# Side-chain swaps in a minibinder against a UPF0302 domain protein

The target is the UPF0302 domain-containing protein of Staphylococcus massiliensis.

Target sequence: MSTTSITWDKQNFIEYLLFHYEFKSRISVWILNYIKADLETLERMHFVDTIVPSHQTLELSVNHAYHIGVKLTRDGETYYKNNMIFKLIATTHEPFDLKIHFEKGKRNDRYDTLLFNQLLASPSYEAYLQDLYDIHLSQPDQEHLIHELKASIDLSLQLKQEDRFKQYSHILNSIQFRNFK

Starting binder sequence: MDLRALRRIFEAALNIAEFRSRRYSKAELLEGLDAFEFIVDFKAKSEGGDDREARELRDLLREYREKVRR

This is the structural model for those sequences.
Amino acid sequence: MSTTSITWDKQNFIEYLLFHYEFKSRISVWILNYIKADLETLERMHFVDTIVPSHQTLELSVNHAYHIGVKLTRDGETYYKNNMIFKLIATTHEPFDLKIHFEKGKRNDRYDTLLFNQLLASPSYEAYLQDLYDIHLSQPDQEHLIHELKASIDLSLQLKQEDRFKQYSHILNSIQFRNFK
Amino acid sequence: MDLRALRRIFEAALNIAEFRSRRYSKAELLEGLDAFEFIVDFKAKSEGGDDREARELRDLLREYREKVRR
């Protein structure tokens, strides 16, 4: 899957979020609309389920989630003031991760699918492999993705794309490892 | 992102069903307007936007802020 394709998948998921969820802090709607509309910001954003401690991370929470409404962690500092967070996201041009806190005990299947597709598309996939442990994929969807992944590995060998081969093989091994747990 | 894109974002945010359905409090609208006004000023200064378009957008934000405060 190309980087351009995942960019539109992220945009479509933001549209889905805005239509189907209410957020604890309403500044989240402004921030999400900004990210959706600004290609530069959209491309440098990566959705996560597990927070990567060294990464700049924006956290948003839907209504009825346990977590606070909006939080930005950046360079070891934490920001809680809504308009400062929005300003930093819009003006700093650095990569950032986005964590959406959903209601406790409820996985969002579209979010989980997007998390998986980001791993396939991202050269930085290795930092995010922890996300595979908790995502929910139906057994038919997982079987299909494993089949497609094996085909992509074979193709990467034929085309001598060493980086793609290593990436897809690492993801496949991680899926198979989680299945033995 | 250029100033035309910022204008479209502002207009979209004002026209979404949540605004018209009273899902935003006055305080939340003012907070968003403050942040958005800062972003417009920053982009105009640092990224070389059209001065006339930047001025028009700032005037629009000011007018809307006054409507929200009423």

All structures here are generated by a model and all binding effects are predicted from them, not measured.

## Leu6Gln

The prediction for Leu6Gln gives its effect on binding as unfavorable. The swap puts a polar amide in place of a hydrophobic side chain in the binder's first helix. Neither design can be placed reliably on the target, so contacts offer no explanation. The starting design remains the incumbent, the best so far.

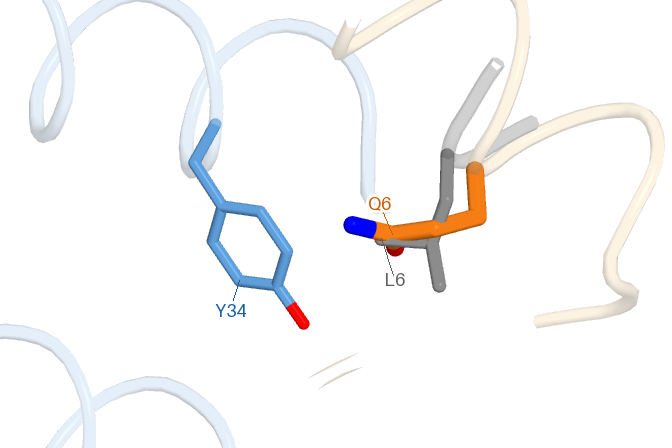
Leu6Gln near target Tyr34, with the old side chain in gray, the new one in orange and the target in blue. These views use one predicted model apiece and draw its polar contacts as dashes; only those that persist from model to model count as bonds in the text.

## Phe36Lys

The computed outcome of Phe36Lys for engagement of the target is a loss. An aromatic ring in the binder's third helix becomes a flexible, positively charged chain. The binding mode is again uncertain both before and after, and the swap is dropped.

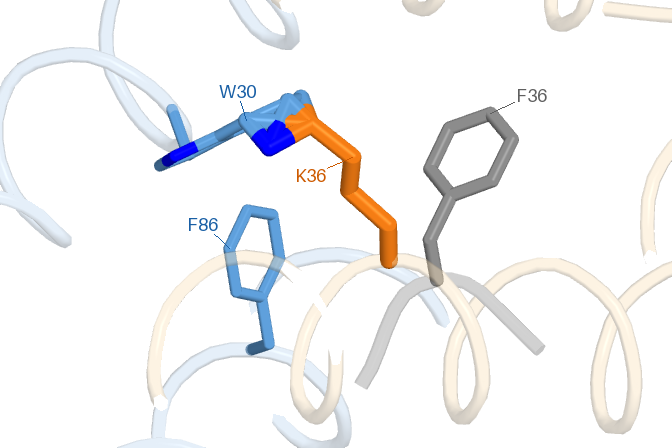
Phe36Lys with target Trp30 and Phe86.

## Ala12Asp/Ala13Ser

The model suggests that Ala12Asp/Ala13Ser leaves affinity higher than before, and this variant becomes the incumbent. The binder now adopts a well-defined position. In its first helix, Ser13 rests against target Trp30 and hydrogen-bonds to target Asn33, while Asp12 grazes target Asn33 and Lys36. A small hydroxyl and an acid near a lysine may help to position the helix, although their contributions cannot be separated.

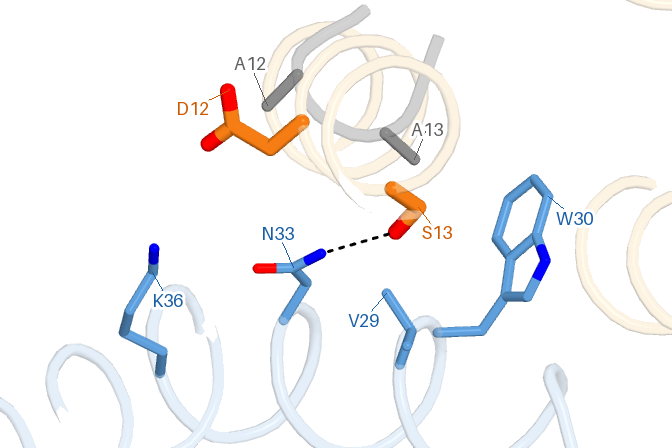
Ala12Asp/Ala13Ser with target Val29, Trp30, Asn33 and Lys36.

## Lys43Glu

With Lys43Glu, the variant is predicted to bind far more loosely than the incumbent. Binder Lys43, in the third helix, hydrogen-bonds to target Tyr34 and to the backbone of target Ala90; with glutamate, no dependable binding mode remains. A carboxylate cannot donate a hydrogen bond to a backbone carbonyl, which plausibly explains the loss. Lysine stays.

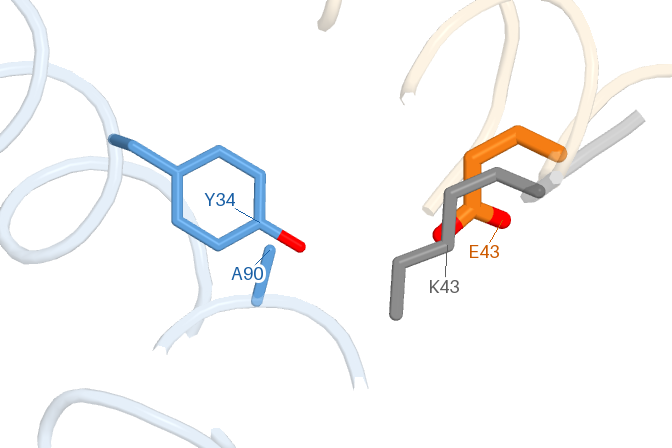
Lys43Glu with target Tyr34 and Ala90.

## Ile16Tyr/Arg22Val

Modelled on the target, Ile16Tyr/Arg22Val is a probable improvement, and both swaps are carried forward. In the binder's first helix, Tyr16 preserves isoleucine's packing against target Leu18 and Val29 and adds a hydrogen bond to the backbone of target Tyr21. In the following binder loop, Arg22 has no lasting partner, whereas Val22 leans on target Glu22. Either new contact, or both, could account for the gain.

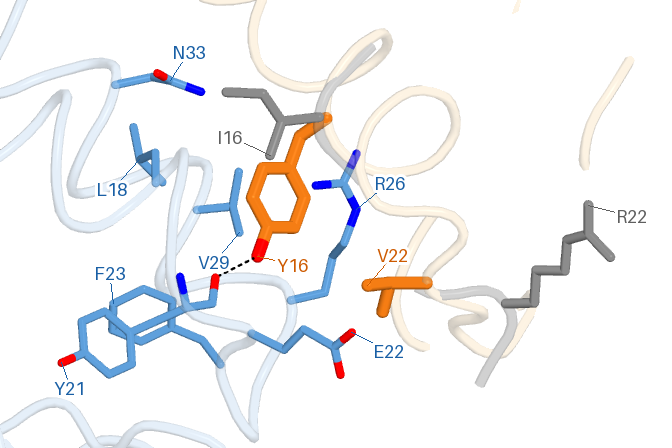
Ile16Tyr/Arg22Val with target residues including Leu18, Tyr21, Glu22 and Val29.

## Tyr24Asp/Phe36Tyr

The predicted effect of Tyr24Asp/Phe36Tyr on binding is strongly detrimental, so the incumbent stands. Binder loop residue Tyr24 lies against target Arg26 and hydrogen-bonds to the backbone of target Phe23. Aspartate keeps the packing but trades the hydrogen bond for a salt bridge with that arginine. Binder Tyr36 meets target Trp30 and Phe86, as phenylalanine does.

Elsewhere, binder Ser13 loses its backbone hydrogen bond to target Arg26 and binder Val22 leaves target Glu22, while binder Leu6, Arg20 and Glu31 gain contacts. The cost may come from removing the ring at position 24 or from adding a hydroxyl among aromatic rings at position 36.

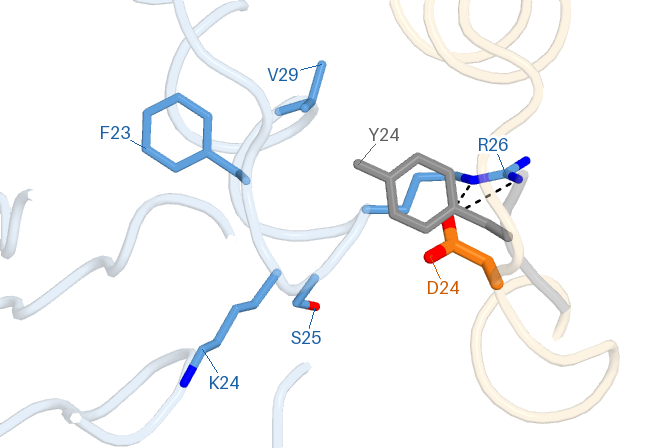
Tyr24Asp with target Phe23, Lys24, Ser25, Arg26 and Val29.

## Tyr16Phe/Phe36Glu

The prediction for Tyr16Phe/Phe36Glu marks its effect on binding as highly unfavorable. The variant has no settled position on the target and is discarded. Binder Phe16 lacks the hydroxyl that can reach the backbone of target Tyr21, and binder Glu36 brings a charge to the site facing target Trp30 and Phe86. Both are plausible liabilities, but neither is tested alone.

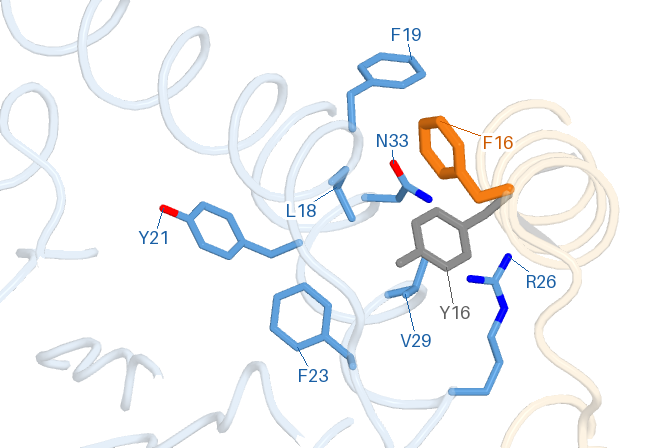
Tyr16Phe with target residues including Leu18, Tyr21 and Val29.

## Glu31Arg

For engagement of the target, the expected outcome of Glu31Arg is a loss. Binder loop residue Glu31 sits against target Asn82 and hydrogen-bonds to it, whereas arginine only brushes target Asn83. The shorter, hydrogen-bond-accepting side chain appears to suit this polar spot better, and it is retained.

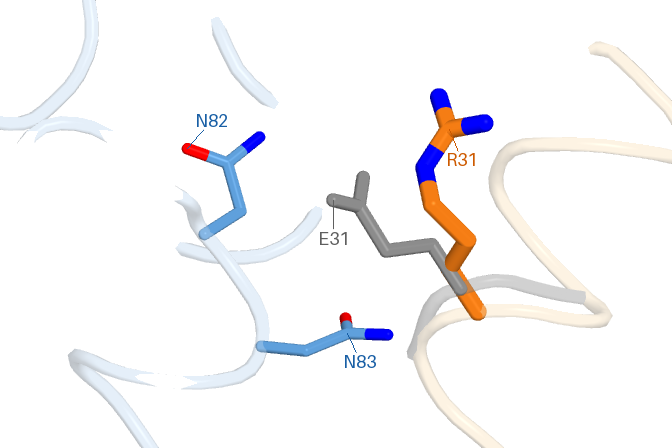
Glu31Arg with target Asn82 and Asn83.

## Tyr24Arg/Glu31Arg

The model suggests that Tyr24Arg/Glu31Arg leaves affinity much lower than the incumbent's. The binder can no longer be placed with confidence, and neither swap is kept. Because Glu31Arg alone costs less, Tyr24Arg seems to add to the damage, perhaps by putting a positive charge where the tyrosine lies against target Arg26.

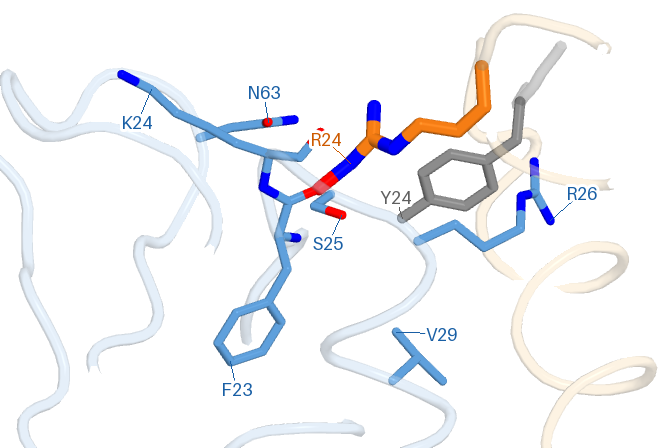
Tyr24Arg with target residues including Phe23, Lys24 and Arg26.

## Phe42Tyr

Phe42Tyr yields a variant predicted to bind about as tightly as the incumbent. Either ring at this position in the binder's third helix rests on target Thr91. The added hydroxyl finds no partner on the target, and the swap is not adopted.

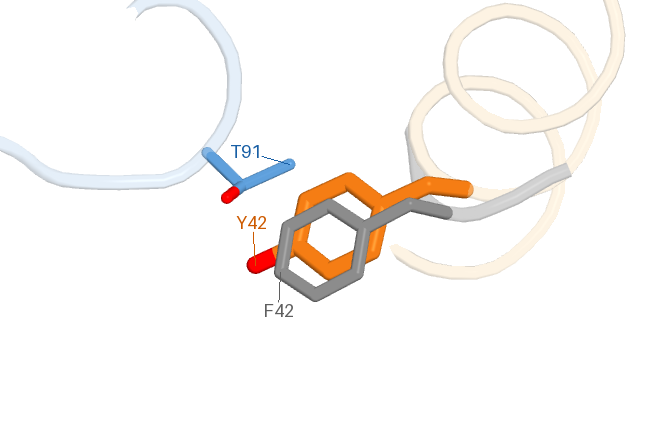
Phe42Tyr with target Thr91.

## Phe36Tyr/Phe42Trp

In the modelled complex, Phe36Tyr/Phe42Trp is a probable impairment, and a large one. Binder Tyr36 still contacts target Trp30 and Phe86, and binder Trp42 reaches target His93 as well as Thr91. Binder Leu6 also settles against target Tyr34. However, binder Ile39 parts from target Lys87, and binder Lys43 loses its hydrogen bond to the backbone of target Ala90, suggesting that the third helix sits less well.

Both variants containing Phe36Tyr fare much worse, which casts suspicion on that swap without isolating it. The incumbent is unchanged.

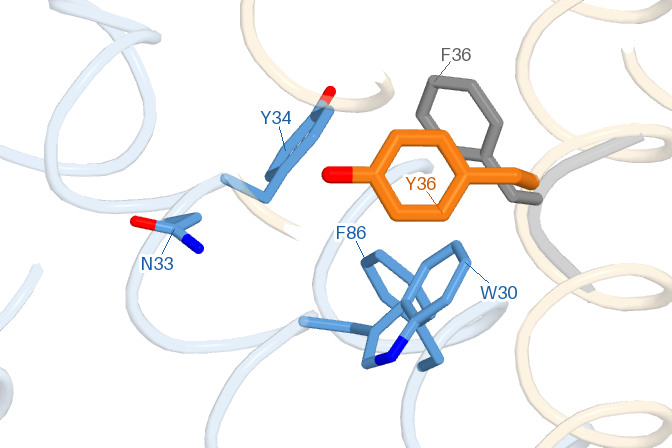
Phe36Tyr with target Trp30, Asn33, Tyr34 and Phe86.

## Leu6Ile

The computed effect of Leu6Ile on binding is detrimental. Binder Leu6 only skims target Tyr34, and isoleucine makes no persistent contact. The losses spread further: binder Ser13 gives up its backbone hydrogen bond to target Arg26, and binder Leu33 and Ile39 lift off target Trp30 and Lys87, respectively. The shape of leucine may help to seat the binder's helices, and it stays.

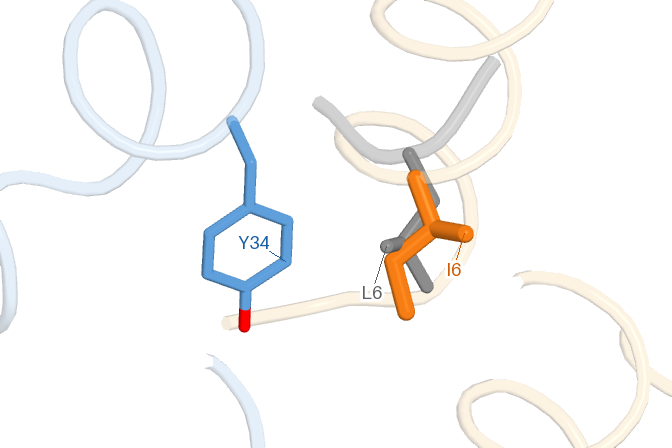
Leu6Ile with target Tyr34.

## Ala17Arg

The prediction for Ala17Arg puts its effect on binding near zero. In the binder's first helix, Ala17 is in marginal contact with target Arg26, and the longer arginine finds no stable partner. A backbone hydrogen bond appears from binder Ser21 to target Glu22, with no evident net benefit. Alanine is retained.

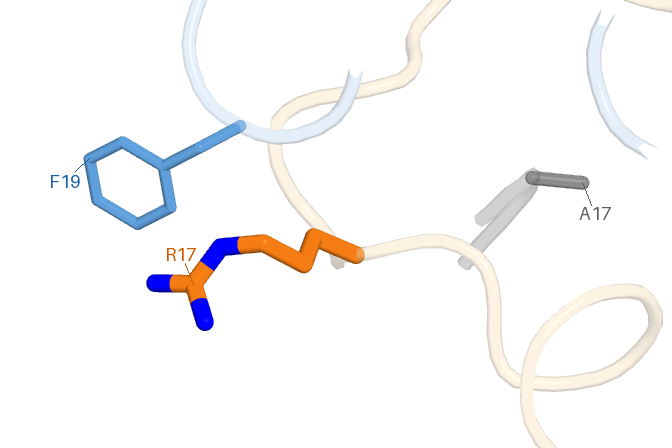
Ala17Arg with target Phe19, the old binder superimposed on the new pose.

## Leu6Pro

The modelled outcome of Leu6Pro for target engagement is a severe loss. The light contact between binder Leu6 and target Tyr34 gives way to a complex with no reliable arrangement. Proline lacks the backbone hydrogen needed for helical hydrogen bonding and probably distorts the first helix. The swap is rejected.

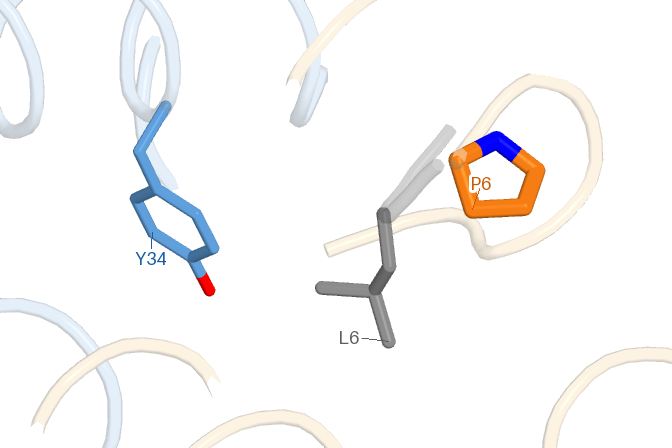
Leu6Pro with target Tyr34.

## Phe38Trp

According to the model, Phe38Trp leaves affinity higher than before. Phe38, in the binder's third helix, lies against target Lys87, and tryptophan extends that contact to target Thr91. The larger ring presumably covers more of the nonpolar portions of these residues, which are one helical turn apart. This variant becomes the incumbent.

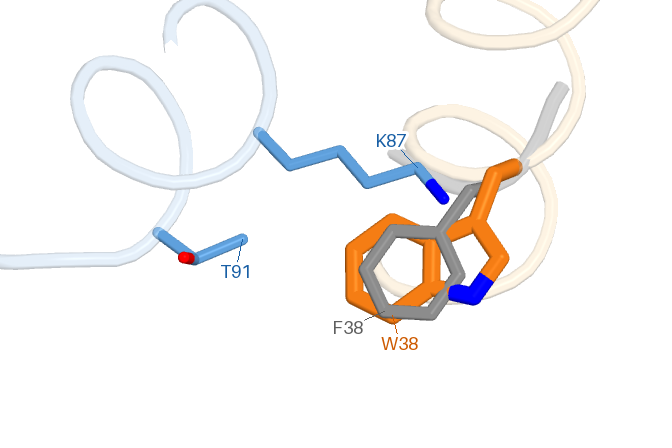
Phe38Trp with target Lys87 and Thr91.

## Ala5Asn

With Ala5Asn, the binder is expected to hold the target about as tightly as the incumbent does. Ala5, in the binder's first helix, has no consistent contact, while asparagine hydrogen-bonds to the backbone of target Ala37. That bond may merely replace one made with water. The swap is not carried forward.

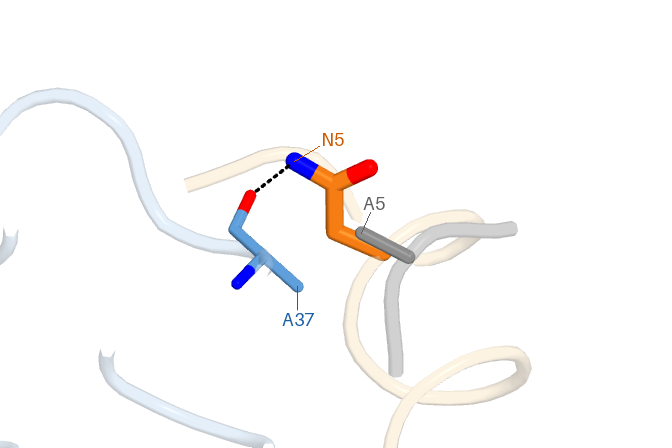
Ala5Asn with target Ala37.

## Ile9Val

Against the target, Ile9Val is computed to be a probable improvement, and it is kept. In the binder's first helix, Ile9 contacts target Asn33, Tyr34 and Ala37, whereas the smaller valine contacts target Trp30, Asn33 and Tyr34.

Binder Leu6 and Arg20 gain packing with target Tyr34 and Tyr21, respectively, and binder Glu28 gains a backbone hydrogen bond to target Arg26. In exchange, binder Tyr24 loses its hydrogen bond to target Phe23, and binder Leu29 and Glu31 lose their packing with target Arg26 and Asn82, respectively. Trimming the side chain may let the helix settle into a better overall fit.

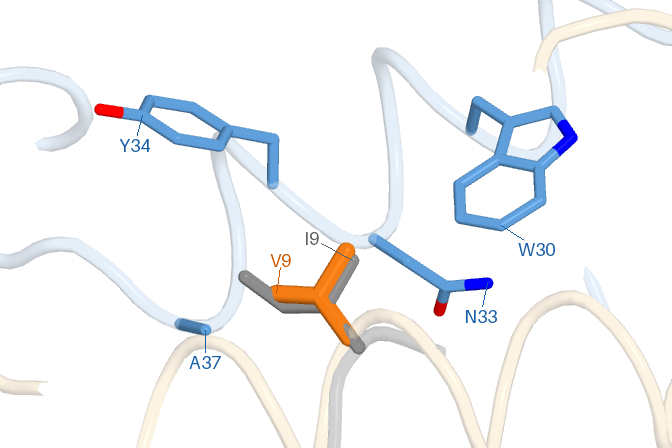
Ile9Val with target Trp30, Asn33, Tyr34 and Ala37.

## Ile9Val/Ala12Asp/Ala13Ser/Ile16Tyr/Arg22Val/Phe38Trp

The best design combines these swaps. It is predicted to bind far better than the starting design, and its interface is modelled with confidence.

Final binder sequence: MDLRALRRVFEDSLNYAEFRSVRYSKAELLEGLDAFEWIVDFKAKSEGGDDREARELRDLLREYREKVRR

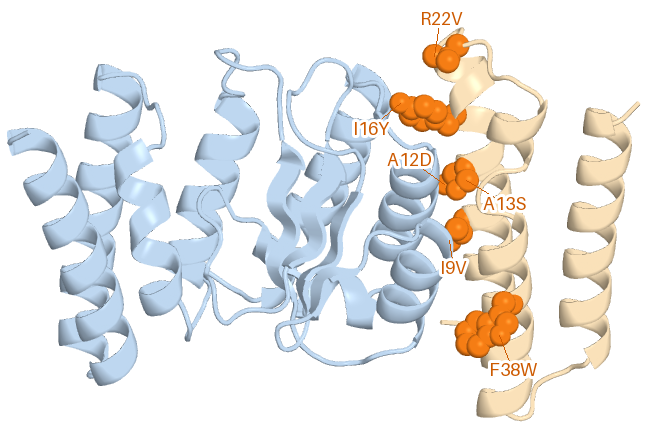
The final complex, with the target in pale blue, the binder in pale orange and side chains that differ from the start as orange spheres.

The predictions favor a hydrophobic center in which binder Val9, Leu14, Leu33 and Phe36 gather around target Trp30, with binder Leu6 against target Tyr34. Binder Ala35, Phe36, Trp38, Ile39 and Phe42 cover the target helix bearing Phe86, Lys87, Ala90 and Thr91. Valine is preferred to isoleucine at binder position 9 and tryptophan to phenylalanine at 38, while 42 accepts phenylalanine or tyrosine.

Around this center, the favored design matches polar groups to specific partners. Binder Asp12 forms a salt bridge with target Lys36. Hydrogen bonds join binder Ser13 to target Asn33, binder Tyr16 to the backbone of target Tyr21, binder Glu31 to target Ser25 and Asn82, and binder Lys43 to target Tyr34 and the Ala90 backbone. Binder Val22 and Tyr24 lie against target Glu22 and Arg26, respectively.

On the binder, the predictions argue against glutamine, isoleucine or proline at position 6, charge at 36, and charge reversal at 31 or 43. Charged residues at 24 and tyrosine at 36 are also suspect, though only from combined swaps. An added hydrogen bond or salt bridge does not ensure better predicted binding, so each is best judged alongside what happens across the rest of the interface.